# A helical minibinder against a cone snail conotoxin-like protein

The target is the conotoxin-like protein of unassigned superfamily 08 from Conus ermineus. All structures here are modeled, and every effect on binding is an estimate that no experiment has tested.

Target sequence: MKLFMFTAIIFTMASTTVTARTCRNNMEVCAIQYDEMYDYCSCSNGGCIKDDPYKVAVPGMSVFTCQQISDFNICGQSQFVMKDPAYQINCRCRDGRYKVVHGGIKCE

Starting binder: GIEEVEREIARLQRKIASNAKKLEEYAKMPGENADEIELRASPVTAHTENLEEQVETLRKQLEELKEEEARARAQ

Computed backbone of the complex, before any changes:
Amino acid sequence: MKLFMFTAIIFTMASTTVTARTCRNNMEVCAIQYDEMYDYCSCSNGGCIKDDPYKVAVPGMSVFTCQQISDFNICGQSQFVMKDPAYQINCRCRDGRYKVVHGGIKCE
Amino acid sequence: GIEEVEREIARLQRKIASNAKKLEEYAKMPGENADEIELRASPVTAHTENLEEQVETLRKQLEELKEEEARARAQ
Repeated sequence: MKLFMFTAIIFTMASTTVTARTCRNNMEVCAIQYDEMYDYCSCSNGGCIKDDPYKVAVPGMSVFTCQQISDFNICGQSQFVMKDPAYQINCRCRDGRYKVVHGGIKCE
Repeated sequence: GIEEVEREIARLQRKIASNAKKLEEYAKMPGENADEIELRASPVTAHTENLEEQVETLRKQLEELKEEEARARAQ
């Protein structure tokens, strides 16, 4: 009993580092980078791919999501690309140009 | 074990404190760029909430470890 209980608990903790939760869906923002990297969740595709195809950028800030930006629908007029505090990419901009507005990110 | 969980909690608590200090710095910035400041501050707040959830999960695991240890000693 003693050894079994102790061993099971140690084994559970030894299998993890700082593990973020699993992202809810492929639109969720898995990380944001500006002064440092802020990780939020791990995508089902094997983590958070911090590379240009997965990135929405505004000056000084990169937002990474779980699916390629090209897979998103183009935003409607005045639709938020990302609405704070819901860290999810909703749509992409036709020309790939994004701007900061009150409450989040929209297309330029 | 217990010591590993305690160390991880302490590490996360230090990051939470660092985030709080960063938010204090953002609160002092001029309001001319308020939307940009908020967009930068909000991710830090969200990260802190994520870390607080991790700490809570680890605290529950720590309680279980301590209860199991106590039961083992009683036998």

The starting design has 75 residues and meets the target mostly through its second helix. There, Leu39 rests against target Met61, Val100 and Ile105, Ser42 hydrogen-bonds to target Asp84 and Tyr87, and Pro43 touches target Ile32. From the first helix, Lys22 forms salt bridges with target Asp35 and Glu36. Each design below is made from, and compared with, the best so far, called the template.

## Design 1: P43F and A46K

In the second helix, Pro43 touches target Ile32 and Ala46 touches target Tyr87. The pair of swaps is predicted to bind better and becomes the template. Phe43 reaches target Ile32, Tyr40, Met61, Met82 and Tyr87, while Lys46 lies against both tyrosines. Fuller coverage of this hydrophobic surface probably helps, though neither swap can claim the credit alone.

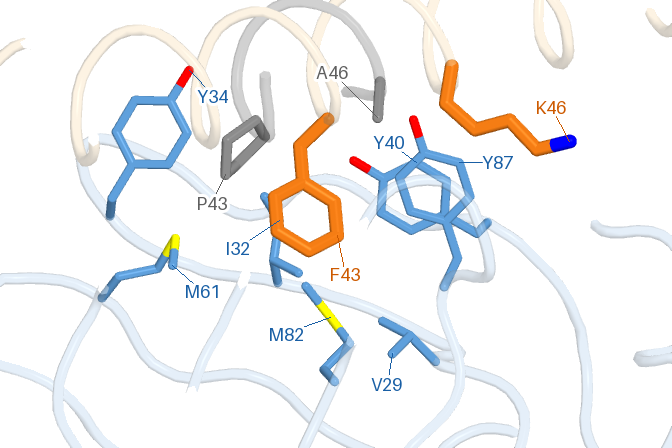
P43F and A46K near target Ile32, Tyr40, Met61, Met82 and Tyr87, with old side chains gray, new ones orange and target residues blue. Throughout, dashed lines are the polar contacts of just the one model drawn; a bond that most other predictions lack is treated as absent in the text.

## Design 2: H47A

Binder His47 lies against target Tyr38 and Tyr40 and hydrogen-bonds to the backbone of target Asp39. The swap scores below the template. Alanine only grazes Asp39 and Tyr40, and binder Lys22 loses its hydrogen bond to Tyr38. A methyl group apparently cannot replace a ring that offers both packing and a polar bond.

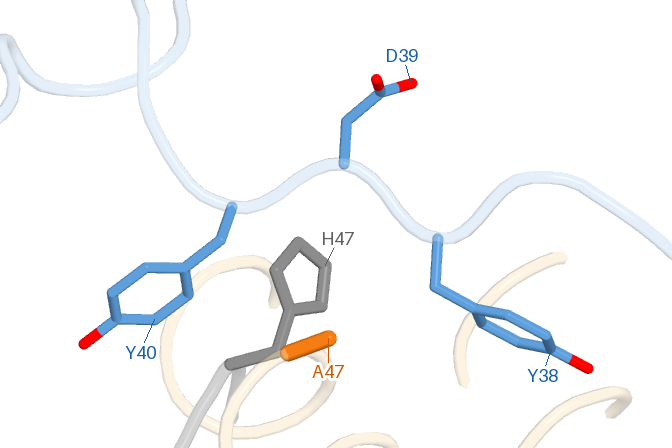
H47A beside target Tyr38, Asp39 and Tyr40.

## Design 3: V5M

Val5, early in the first helix, has no lasting contact with the target. The score is essentially unchanged, and the template stays. Methionine finds no partner either.

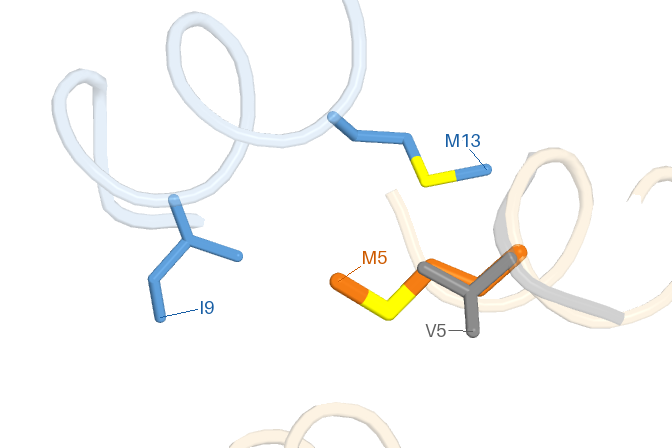
V5M with target Ile9 and Met13, the old binder overlaid on the new pose.

## Design 4: L39K

Binder Leu39 nestles among target Met61, Met82, Val100 and Ile105. This design is predicted to bind far worse. Lysine gains a salt bridge to target Asp84 but leaves both methionines and Ile105; the binder repositions, and its Ser42 loses the bond to Asp84. The ion pair seems poor compensation for vacating a hydrophobic pocket.

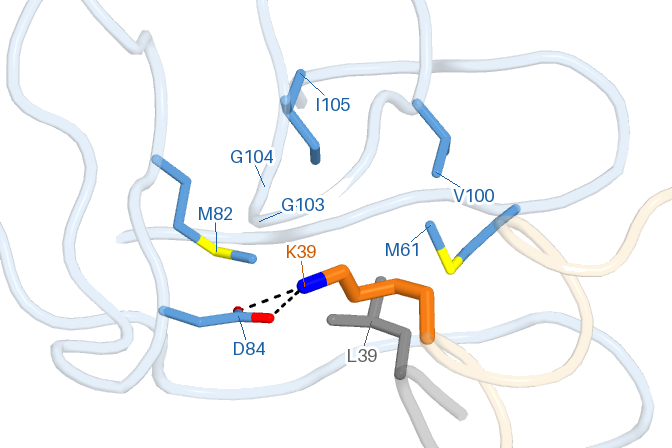
L39K among target Met61, Met82, Asp84, Val100 and Ile105.

## Design 5: D35H and E53Y

Binder Asp35 touches target Val101 and hydrogen-bonds to the side chain and backbone of target His102, while binder Glu53 has no regular partner. Together the swaps are predicted to be damaging. His35 keeps the packing without the hydrogen bonds, and Tyr53 merely brushes target Arg21. The lost bonds are the likelier cause, though the swaps are not separated.

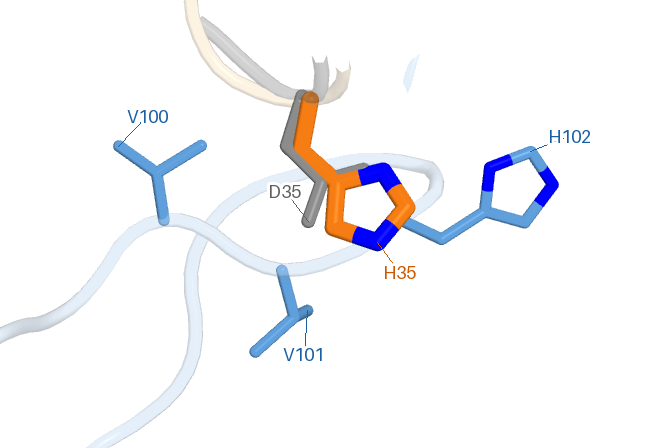
D35H beside target Val100, Val101 and His102.

## Design 6: V5G and F43M

Binder Val5 is free of the target, whereas Phe43 covers the hydrophobic patch around target Ile32. The design scores level with the template and is not kept. Gly5 makes no contact, and Met43 retains target Ile32, Met82 and Tyr87, suggesting that an aromatic ring is dispensable here.

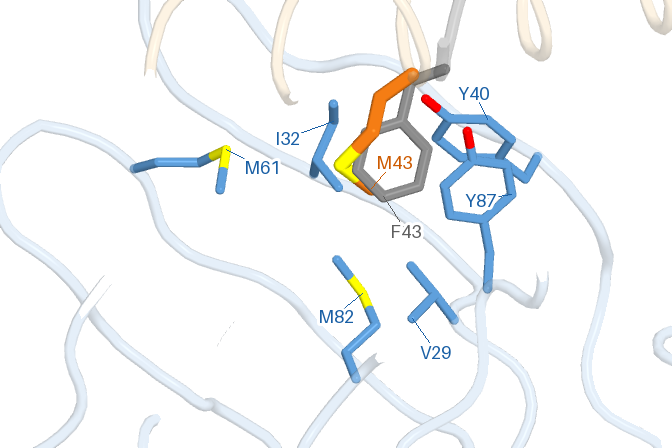
F43M among target Ile32, Tyr40, Met61, Met82 and Tyr87.

## Design 7: E36I

Binder Glu36 leans on target Val100. The swap is predicted to be tolerated, without a gain, so glutamate stays. Isoleucine adds target Met61, but binder Val44 loses touch with target Tyr34; the small changes may cancel.

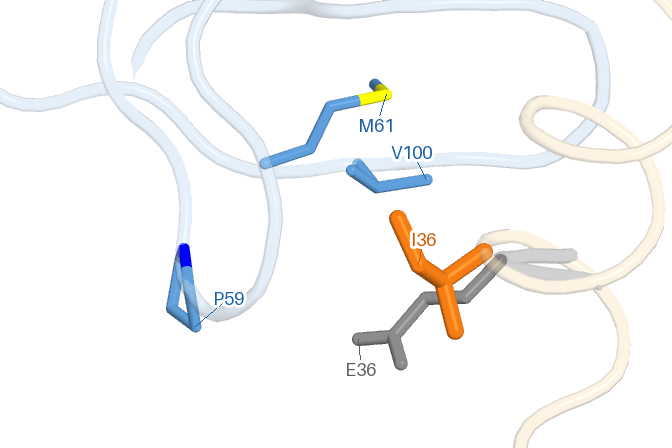
E36I near target Pro59, Met61 and Val100.

## Design 8: N50V

Binder Asn50 hydrogen-bonds to the backbone of target Tyr40. The swap is predicted to be advantageous and enters the template. Valine trades that bond for packing against the same tyrosine. A nonpolar contact may be worth more here because a polar group must shed water before it can bond.

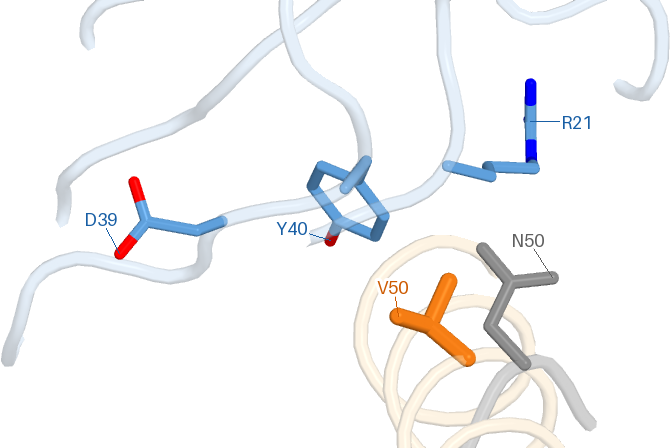
N50V near target Arg21, Asp39 and Tyr40.

## Design 9: L39A

Binder Leu39 still fills the pocket of target Met61, Met82, Val100 and Ile105. Alanine is inferior by the score. It keeps only a faint contact with Val100, so the pocket appears to need bulk as well as nonpolar character.

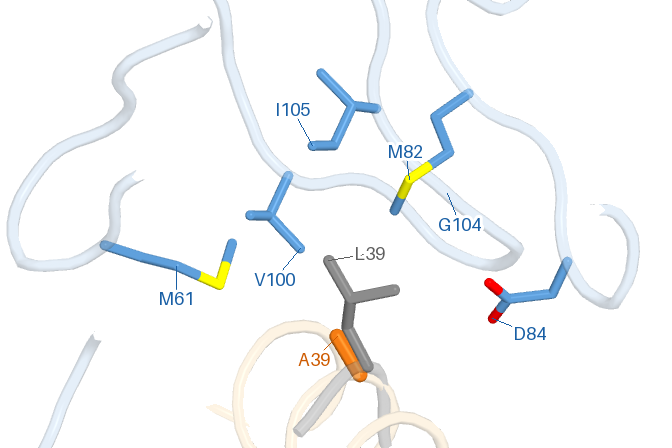
L39A among target Met61, Met82, Val100 and Ile105.

## Design 10: E8N and K22V

In the first helix, Glu8 skims target Thr16, while Lys22 pairs with target Asp35 and Glu36 and hydrogen-bonds to target Tyr38. The combination is predicted to bind worse. Asn8 gains a bond to the Thr16 backbone, but Val22 only brushes Tyr38. Removing the positive charge from an acidic loop plausibly outweighs the new bond.

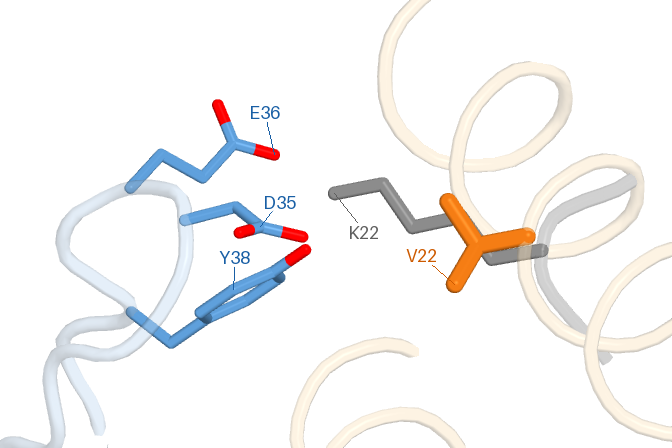
K22V facing target Asp35, Glu36 and Tyr38.

## Design 11: K22Q and S42E

Binder Lys22 holds that acidic loop, and binder Ser42 hydrogen-bonds to target Asp84 and Tyr87. The design scores far below the template. Neutral Gln22 cannot form the salt bridges, and Glu42 gives up the serine's bonds while bringing a negative charge near Asp84. Both probably hurt, in unknown proportions.

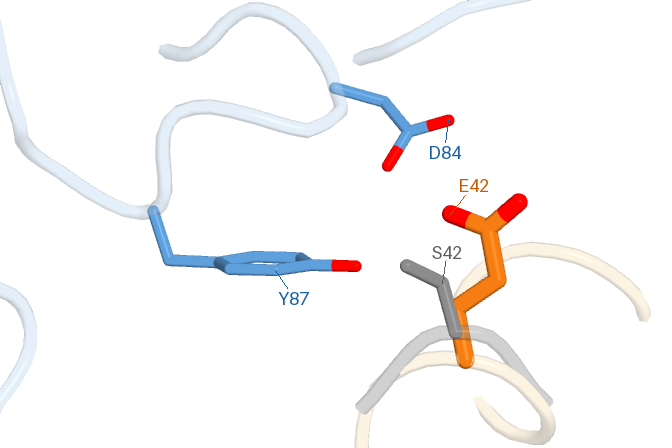
S42E beside target Asp84 and Tyr87.

## Design 12: N19T

Asn19, in the first helix, makes only a glancing contact with target Tyr38. The swap is predicted to be severely damaging. Threonine loses that contact, and binder Lys22 no longer hydrogen-bonds to Tyr38. Asn19 may help organize this corner, but the contacts do not explain so large a drop.

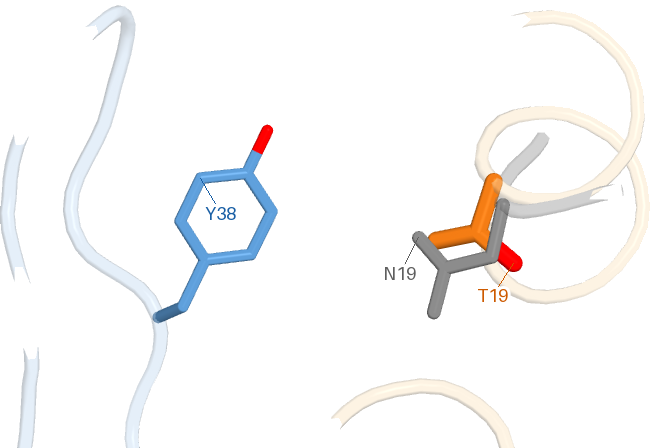
N19T near target Tyr38.

## Design 13: K15R and F43D

Binder Lys15 lightly touches target Glu36 in this template, and Phe43 occupies the hydrophobic patch. The pair is inferior by the score. Arg15 forms a salt bridge with Glu36, and Asp43 hydrogen-bonds to target Tyr34 and Tyr87 but abandons target Met61 and Met82. Placing a carboxylate in nonpolar surroundings is the likely cost, although it is not tested alone.

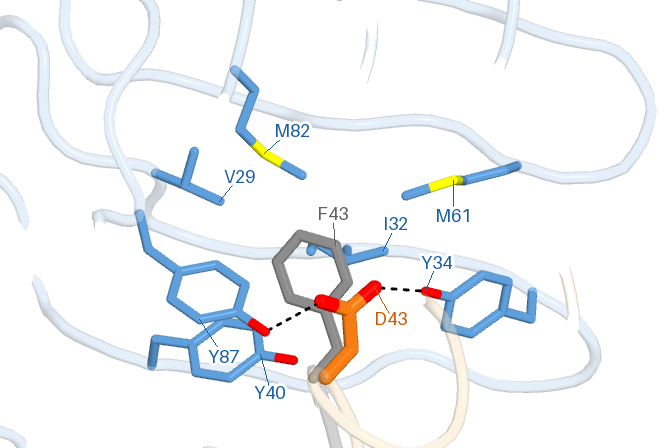
F43D among target Ile32, Tyr34, Met61, Met82 and Tyr87.

## Design 14: F43L

Binder Phe43 spans target Ile32, Tyr40, Met61, Met82 and Tyr87. Leucine is predicted to bind about equally well, and the template is unchanged. It retains Ile32, Met61 and Tyr87, suggesting that the extra reach of the ring adds little.

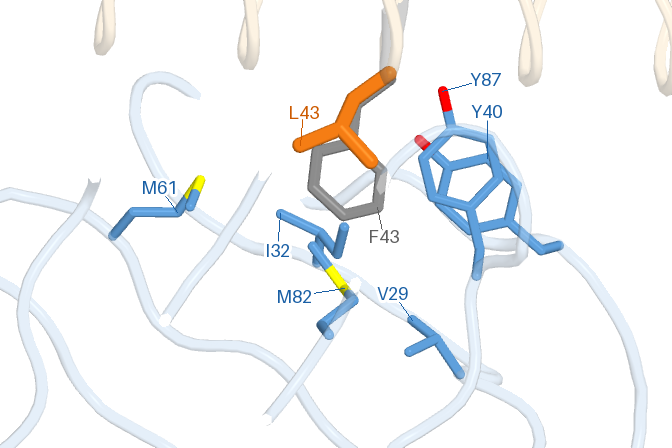
F43L among target Ile32, Tyr40, Met61, Met82 and Tyr87.

## Design 15: F43V

Besides covering that patch, binder Phe43 makes a backbone hydrogen bond to target Tyr40. Valine scores above it, giving a new template. Val43 keeps that bond, touches target Ile32, Tyr38, Met61 and Tyr87, and adds a backbone bond to Tyr87. Aspartate makes these backbone bonds too, so the advantage may lie in combining them with a compact, nonpolar side chain.

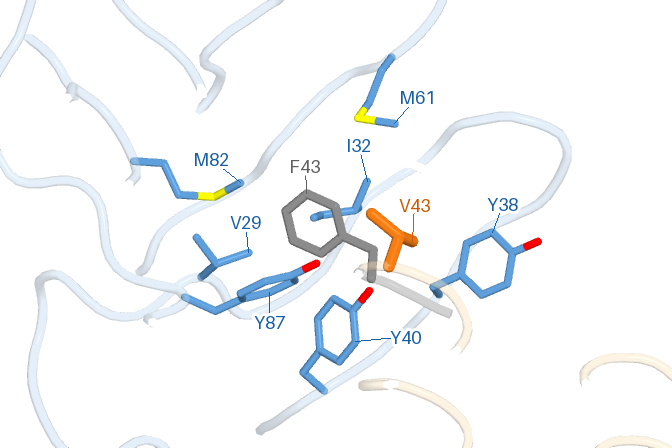
F43V among target Ile32, Tyr38, Tyr40, Met61 and Tyr87.

## Design 16: L39T

Binder Leu39 now contacts target Met61, Val100 and Ile105. Threonine is predicted to bind worse. It reaches only Met61, while binder Ser42 loses its bond to target Asp84 and Val43 slips off Met61. Threonine seems too short and polar to fill the pocket and support its neighbors.

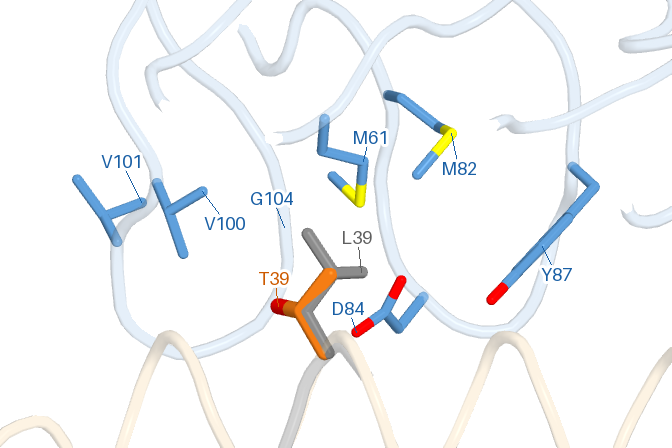
L39T near target Met61, Asp84, Tyr87 and Val100.

## Design 17: L58A and Q61S

Further along the second helix, Leu58 rests on target Val18 and Gln61 has no consistent contact. The swaps are predicted to be tolerated but bring no gain and are dropped. Ala58 scarcely reaches Val18 and Ser61 stays unengaged, so this edge probably contributes little.

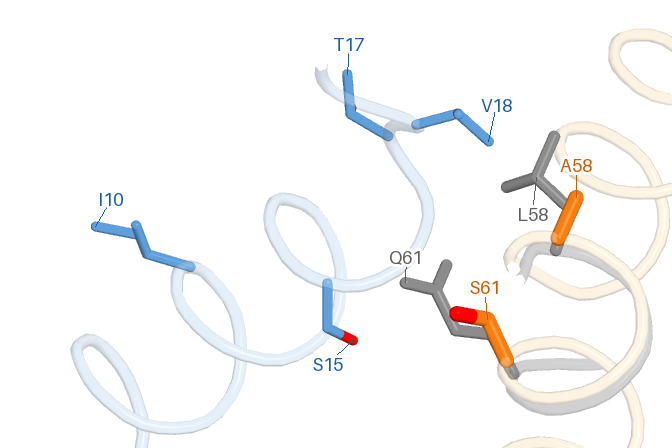
L58A and Q61S with target Ser15, Thr17 and Val18.

## Design 18: E68D and R71M

Near the binder's C-terminus, neither Glu68 nor Arg71 engages the target. The design scores about the same, and the template stands. Asp68 and Met71 also remain outside the interface, consistent with the lack of effect.

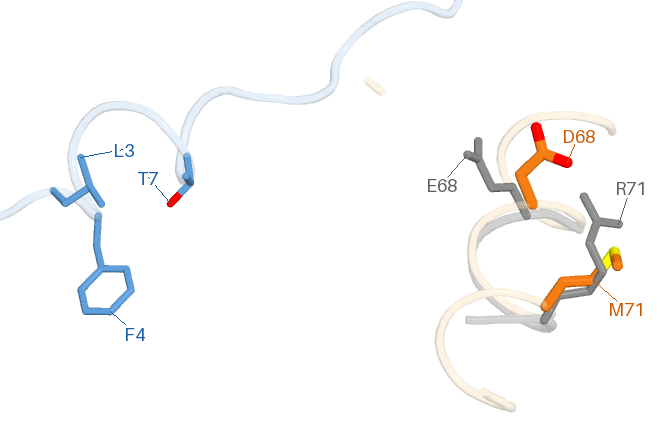
E68D and R71M with target Leu3, Phe4 and Thr7.

## The best design

Design 15 is the best overall, differing from the start by P43V, A46K and N50V. It is predicted to bind far better than the starting design, and its interface is modeled with confidence.

Final binder: GIEEVEREIARLQRKIASNAKKLEEYAKMPGENADEIELRASVVTKHTEVLEEQVETLRKQLEELKEEEARARAQ

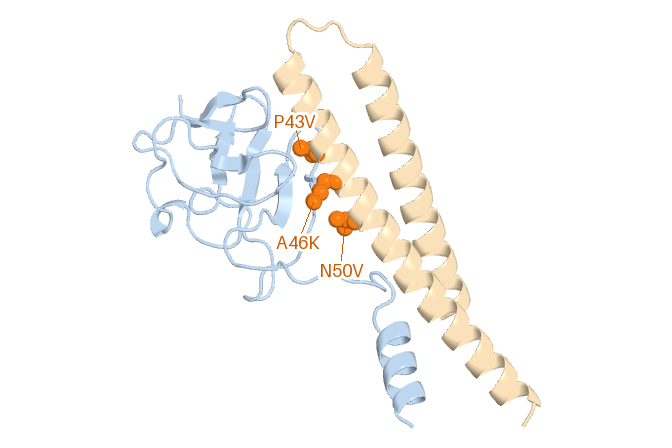
The final complex, with the target pale blue, the binder pale orange and the side chains that differ from the start as orange spheres.

## What this target wants

The predictions favor a hydrophobic center on the binder's second helix. Position 39 prefers leucine, filling the pocket of target Met61, Val100 and Ile105, over smaller or charged residues. Position 43 prefers a compact nonpolar side chain against target Ile32 and Tyr87: valine leads, with phenylalanine, leucine and methionine roughly level behind it. Target Tyr38 and Tyr40 favor the binder's His47 and Val50 over alanine and asparagine, respectively. Binder Lys46 covers target Tyr40 and Tyr87, though its own contribution is never isolated.

Around this center, the predictions favor keeping the binder's polar contacts: positive Lys22 at target Asp35 and Glu36, Asp35 accepting hydrogen bonds from target His102, and small, neutral Ser42 at target Asp84 and Tyr87. That evidence comes from paired swaps and is less direct. Binder Asn19 is also worth retaining despite its slight contact.

The changes to avoid are shrinking positions 39 or 47, putting charge into the hydrophobic center, and placing an acid beside target Asp84, even when a new salt bridge or hydrogen bond appears elsewhere. Binder positions 5, 36, 58, 61, 68 and 71 accept the swaps tried with no predicted benefit.